Design review of a nanobody against a Neptuniibacter antidote protein

The target is a predicted plasmid maintenance system antidote protein from Neptuniibacter, or possibly one domain of it: MKILNGPPSVGEMIEELYLKPSRLDHSDAAEICQIDETLIGKIISGEEKIGYELAFKLAKGFNTTHSFWLNIQEDFDRADKGGSV

The starting binder is a nanobody (VHH): EVQLVESGGGLVQPGGSLRLSCAASGRIGNIYFMGWYRQAPGKGRELVAGITSSRGSTGYADSVKGRFTISRDNAKNTLYLQMNSLRPEDTAVYYCAFLLSRPRGGRQIYFLYWGQGTLVTVSS

The site combines target helices with a loop near the N-terminus. On the helical side, binder Phe33 in CDR1 lies against target Leu17 and Phe68, and binder Thr52 in CDR2 also meets Phe68. The binder's framework contributes too: Tyr37, Arg45 and Trp114 gather around target Pro21, and Leu47 rests on target Tyr18. CDR3 follows the target's N-terminal stretch, with binder Tyr110 and Leu112 making backbone hydrogen bonds to target Leu4 and Lys2 respectively.

Numbering is sequential along each chain and follows no antibody scheme. Every structure and binding effect described here is computed, not measured. Each round makes swaps in the parent, the best design so far.

Round 1, F33M+Y110A, is predicted to be deleterious. The variant cannot be placed reliably on the target, so only the old contacts offer clues. Alanine removes the binder ring that covers target Leu4, Pro7 and Pro8, while methionine replaces the one against target Leu17 and Phe68. Either loss could be responsible.

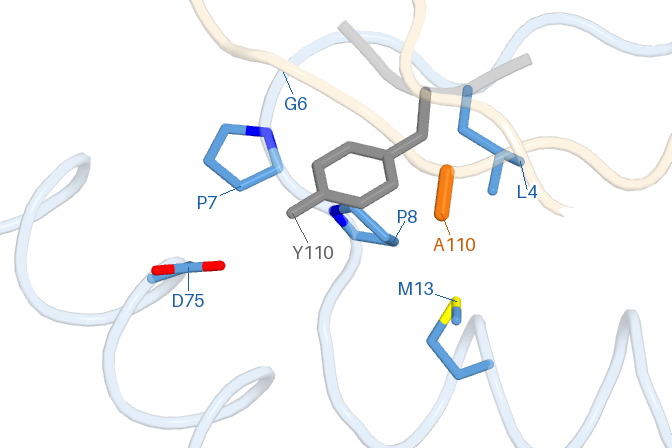
Y110A laid onto the parent's pose, with the old side chain gray, the new one orange, and target residues including Leu4, Pro7 and Pro8 blue. The close-ups each come from a single predicted structure, whose polar contacts are dashed; a bond that most other predictions lack is treated as absent in the text.

Round 2 tries F33Y+F111Y, and predicted binding is about unchanged. Binder Tyr33 keeps target Leu17 and Phe68 and adds Met13, while binder Tyr111 keeps target Ile3 and adds Met1. Both positions seem to have room for a hydroxyl without profiting from it, and the parent stays.

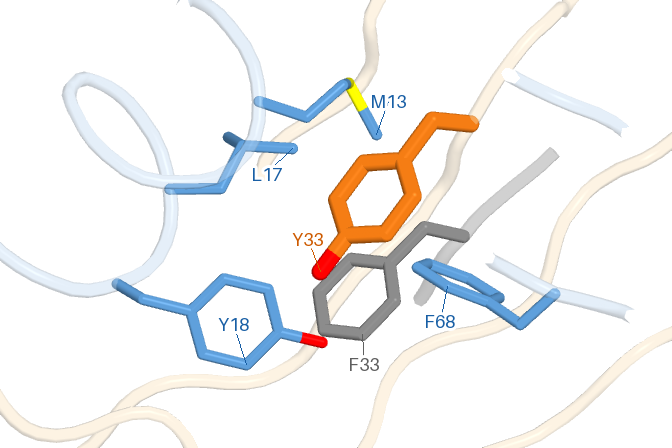
F33Y with target Met13, Leu17, Tyr18 and Phe68.

With Y32R+Y110H+L112V in round 3, predicted binding is much weaker, and no dependable pose emerges. In the parent, binder Tyr32 only grazes target Asp75, but Tyr110 covers the target's loop prolines and Leu112 meets target Lys2 and Leu17. Histidine and valine are smaller and may fill those places poorly, though the three swaps cannot be separated.

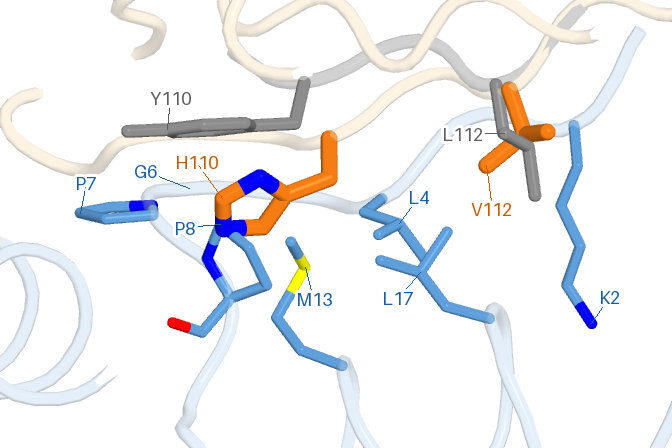
Y110H+L112V laid onto the parent's pose, near target Lys2, Leu4, Pro7, Pro8 and Leu17.

In round 4, F111Y+L112P is predicted to bind more weakly, and its placement is uncertain. Since F111Y is tolerated in round 2, suspicion falls on the proline. It has no amide hydrogen and restricts the backbone, which could disrupt the pairing of binder residue 112 with target Lys2.

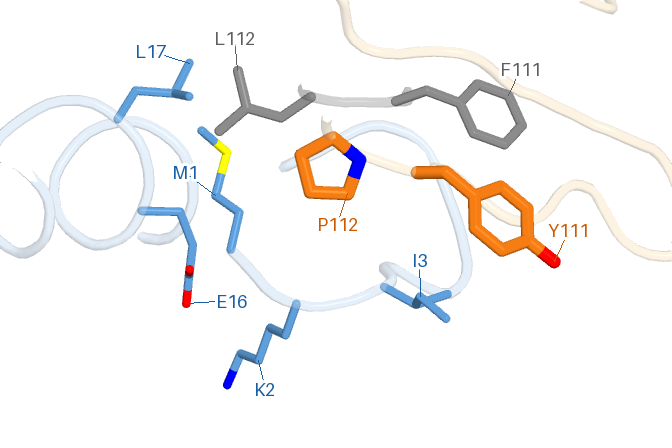
F111Y+L112P with target Met1, Lys2, Ile3, Glu16 and Leu17.

Round 5, P103T+Q108E, is predicted to be beneficial. Binder residue 103 has no lasting target contact before or after. At 108, a glancing contact with target Gly6 becomes a hydrogen bond between backbones, and elsewhere binder Tyr32 gains target Met13 and Ile72. Because the new bond involves no side chain, a better seated CDR3 is a likelier explanation than charge pairing. Both swaps pass into the new parent.

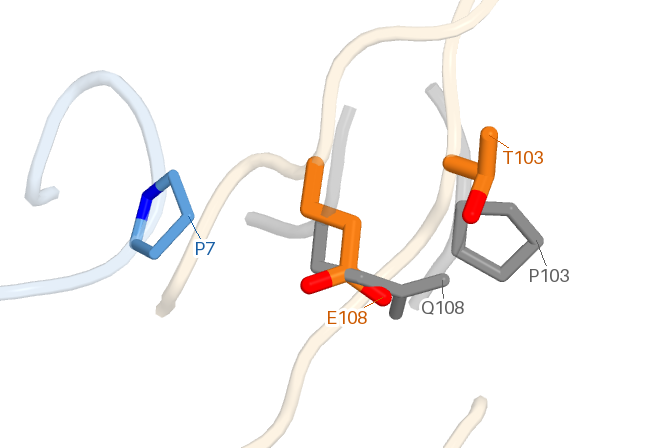
P103T+Q108E with target Pro7.

Round 6 brings Y32W+L99V+Y110F, which is predicted to be strongly deleterious and yields no trustworthy pose. The parent's Tyr32 hydrogen bonds to target Asp75 and shares target Met13 with binder Leu99. A bulkier tryptophan and a shorter valine could upset that cluster, and losing the hydroxyl of binder Tyr110 may also matter.

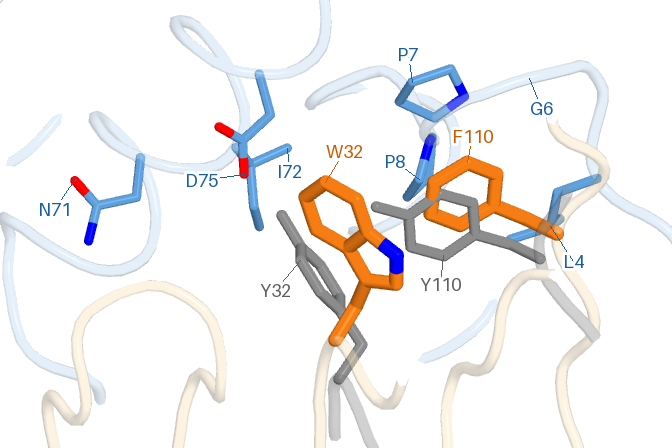
Y32W+Y110F with target residues including Pro7, Pro8, Ile72 and Asp75.

The round 7 pair, G106V+Y113P, is predicted to be neutral. Binder residue 106 still makes no regular contact, and Pro113 gives up the tyrosine's contact with target Met1. The pose moves, taking binder Tyr32 from target Met13, Ile72 and Asp75 over to Gly6 and Pro7. Gains and losses may cancel, and neither swap is kept.

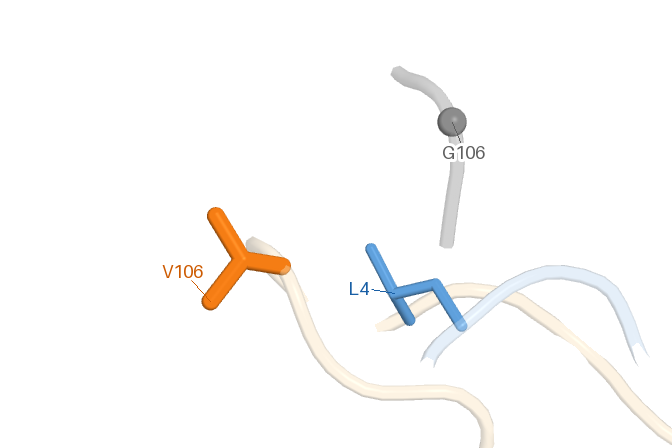
G106V near target Leu4, with the parent laid onto the new pose.

For I31T+F111T in round 8, predicted binding is stronger. Binder residue 31 has no consistent contact in either form. Thr111 gives up the phenylalanine's packing against target Ile3 and merely brushes Met1 and Lys2, while binder Lys65 picks up target Asn63. These contacts hardly explain the gain, but they suggest that a ring at 111 is dispensable. This variant becomes the parent.

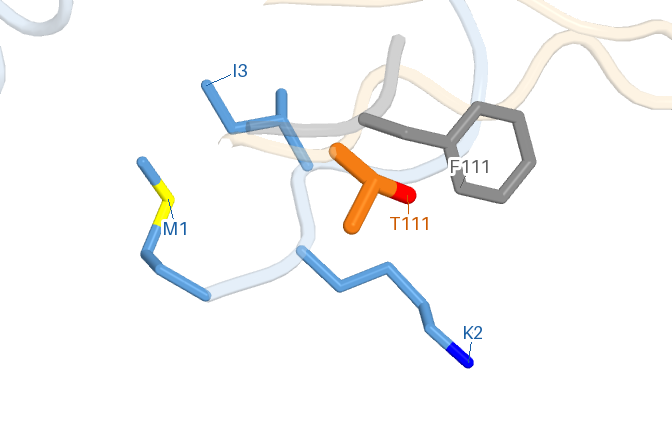
F111T with target Met1, Lys2 and Ile3.

Round 9, Y32L+S54Y, is predicted to bind far more weakly. Binder Leu32 keeps target Pro8 but loses Met13, Ile72 and the hydrogen bond to Asp75. Binder Tyr54 reaches target Asn5, Gly6, Pro7 and Asp75, where serine had no stable partner. The binder also shifts, parting its Arg45 from target Pro21 and its Thr52 from target Phe68. The new contacts apparently fail to cover these losses.

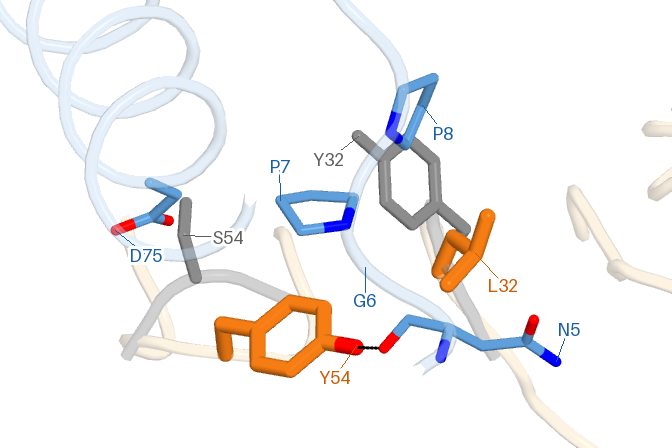
Y32L+S54Y near target Asn5, Gly6, Pro7, Pro8 and Asp75, with the parent laid onto the new pose.

Round 10 makes Y32P+T111R, and predicted binding is weaker. Binder Pro32 retains only target Pro8, and Arg111 comes just within reach of target Glu16. In the altered pose, binder Leu99 leaves target Met13. Losing the tyrosine's reach and hydroxyl is a plausible cause, though it is not isolated.

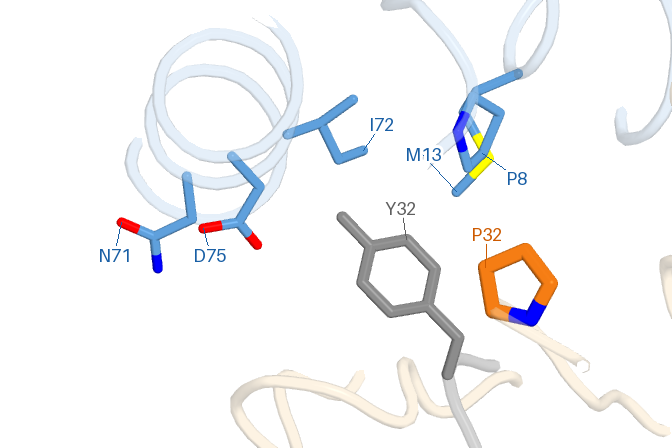
Y32P with target Pro8, Met13, Asn71, Ile72 and Asp75.

In round 11, Y32F+S54N+L99V is predicted to be deleterious. Binder Phe32 preserves the ring contacts with target Pro8, Met13 and Ile72 but cannot hydrogen bond to Asp75. Binder Val99 meets target Leu4 instead of Met13, Asn54 finds no regular partner, and binder Glu108 loses its backbone bond to target Gly6. The missing hydroxyl and the shorter side chain at 99 are both candidates.

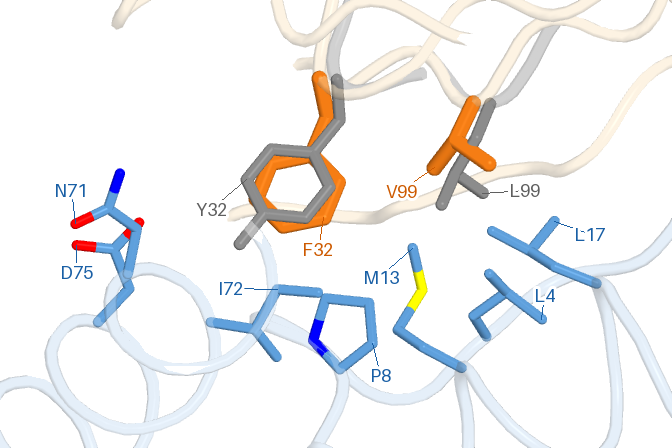
Y32F+L99V with target residues including Leu4, Pro8, Met13, Ile72 and Asp75.

G106S+T111R, in round 12, is predicted to bind more weakly. Binder Ser106, like the glycine, makes no sustained contact, and Arg111 settles against target Met1, which threonine only brushed. Nothing in these contacts accounts for the decline.

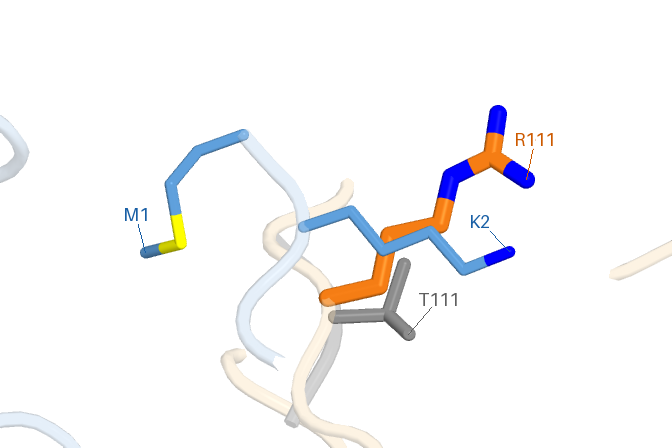
T111R with target Met1 and Lys2.

Round 13 combines Y110H+L112W, and predicted binding is much weaker, with no reliable pose. The parent's Tyr110 covers target Gly6, Pro7 and Pro8, and its Leu112 touches target Met1 and Leu17. Both also bond to the target's N-terminal backbone. A smaller, more polar ring at 110 and a far larger residue at 112 could each unseat this stretch of CDR3.

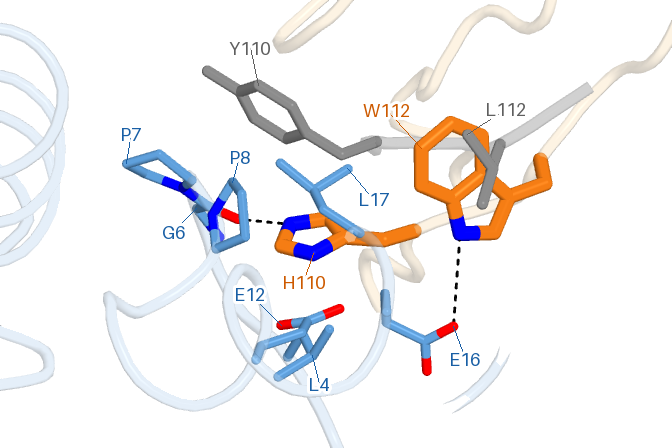
Y110H+L112W with target residues including Gly6, Pro7, Pro8 and Leu17.

Round 14, S57A+Y110D, is predicted to be strongly deleterious. Binder residue 57 just trades a faint contact with target Thr65 for one with Asn71. Binder Asp110 loses target Gly6, Pro7, Pro8 and the backbone bond to Ile3, and only skims Glu16. As the pose changes, binder Tyr32 leaves target Met13 and Asp75 for the loop. A short carboxylate is probably a poor substitute for a ring against prolines, particularly with target glutamates nearby.

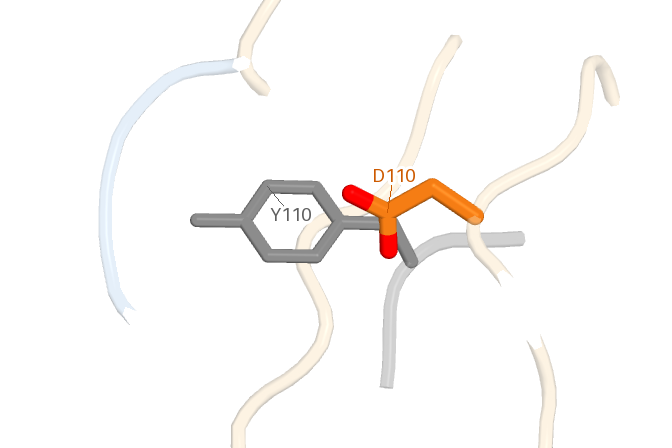
Y110D with the parent laid onto the new pose and no target residue near enough to draw.

In round 15, G59N+I109E+T111R is predicted to bind more tightly. Binder Asn59 rests against target Thr64, where glycine only grazed Asn63. Binder Glu109 drops the isoleucine's contacts with target Lys2 and Leu4, and Arg111 lightly touches target Glu16. Elsewhere, binder Tyr32, Phe33 and Ser54 gain target Pro7, Met13 and Asp75 respectively, while binder Leu99 loses Met13. Since T111R also appears in two deleterious rounds, the benefit may come from the other swaps or from the combination. All three are carried forward.

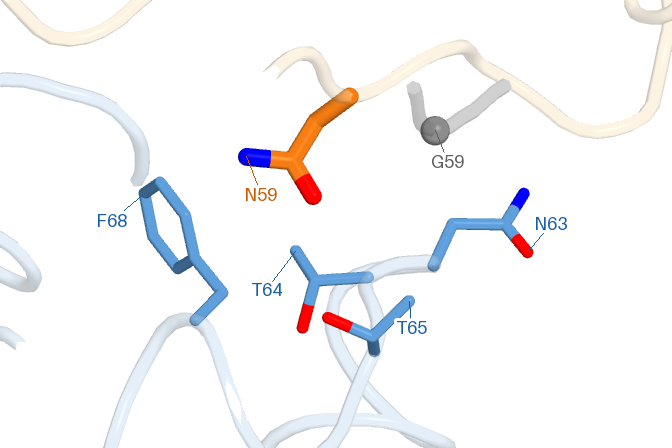
G59N with target Asn63, Thr64, Thr65 and Phe68.

Round 16 tests G106S+R107S, which is predicted to be neutral. The parent's Gly106 skims target Leu4 and its Arg107 has no persistent partner, while both serines only graze target Lys2. Binder Glu108 loses hydrogen bonds to the backbone of target Asn5 and Gly6 at no evident cost, suggesting that they add little. The parent is retained.

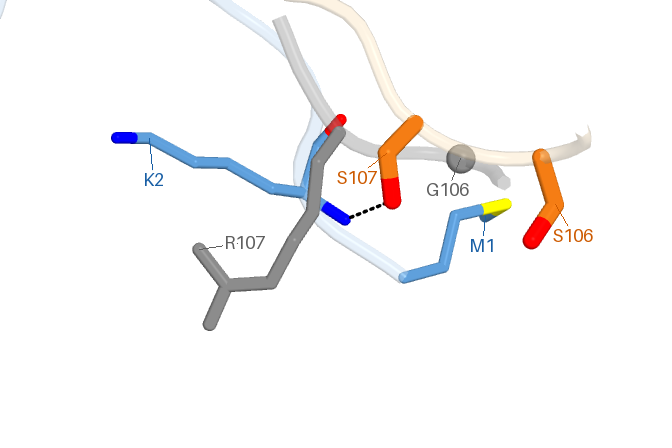
G106S+R107S with target Met1 and Lys2.

The best design overall comes from round 15 and carries I31T+G59N+P103T+Q108E+I109E+F111R relative to the start. Its predicted binding is much stronger than the starting nanobody's, although confidence in the modelled interface is only moderate.

Its sequence is: EVQLVESGGGLVQPGGSLRLSCAASGRIGNTYFMGWYRQAPGKGRELVAGITSSRGSTNYADSVKGRFTISRDNAKNTLYLQMNSLRPEDTAVYYCAFLLSRTRGGREEYRLYWGQGTLVTVSS

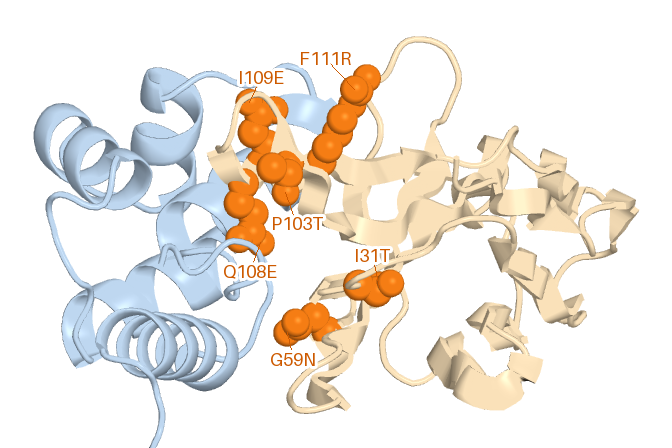
The whole final complex, with the target pale blue, the binder pale orange, and side chains that differ from the start as orange spheres.

The predictions favor a binder that covers both the target's Pro7 and Pro8 loop and its hydrophobic helical surface. Binder positions 32 and 110 are best left as tyrosine, with their rings against those prolines, and 112 as leucine against target Leu17. Every round that replaces one of these three is predicted to weaken binding, although each also changes something else. Binder position 33 suits phenylalanine or tyrosine against target Met13, Leu17 and Phe68. The binder's Tyr37, Arg45, Leu47 and Trp114 hold the patch around target Tyr18 and Pro21, and alternatives there are untested.

Around this core, the predictions favor polar side chains. In the best design, binder Ser54 hydrogen bonds to target Asp75, binder Arg55 forms salt bridges with target Glu74 and Asp75, binder Asn59 meets target Thr64, and binder Glu108 lies along target Leu4 to Gly6. Binder positions 109 and 111 need not be hydrophobic, and 31, 103, 106, 107 and 113 appear open to change. The swaps to avoid, on this evidence, are any that alter the two key tyrosines, even to other aromatics, those that shrink, enlarge or stiffen binder Leu112, and, less certainly, shortening binder Leu99 to valine.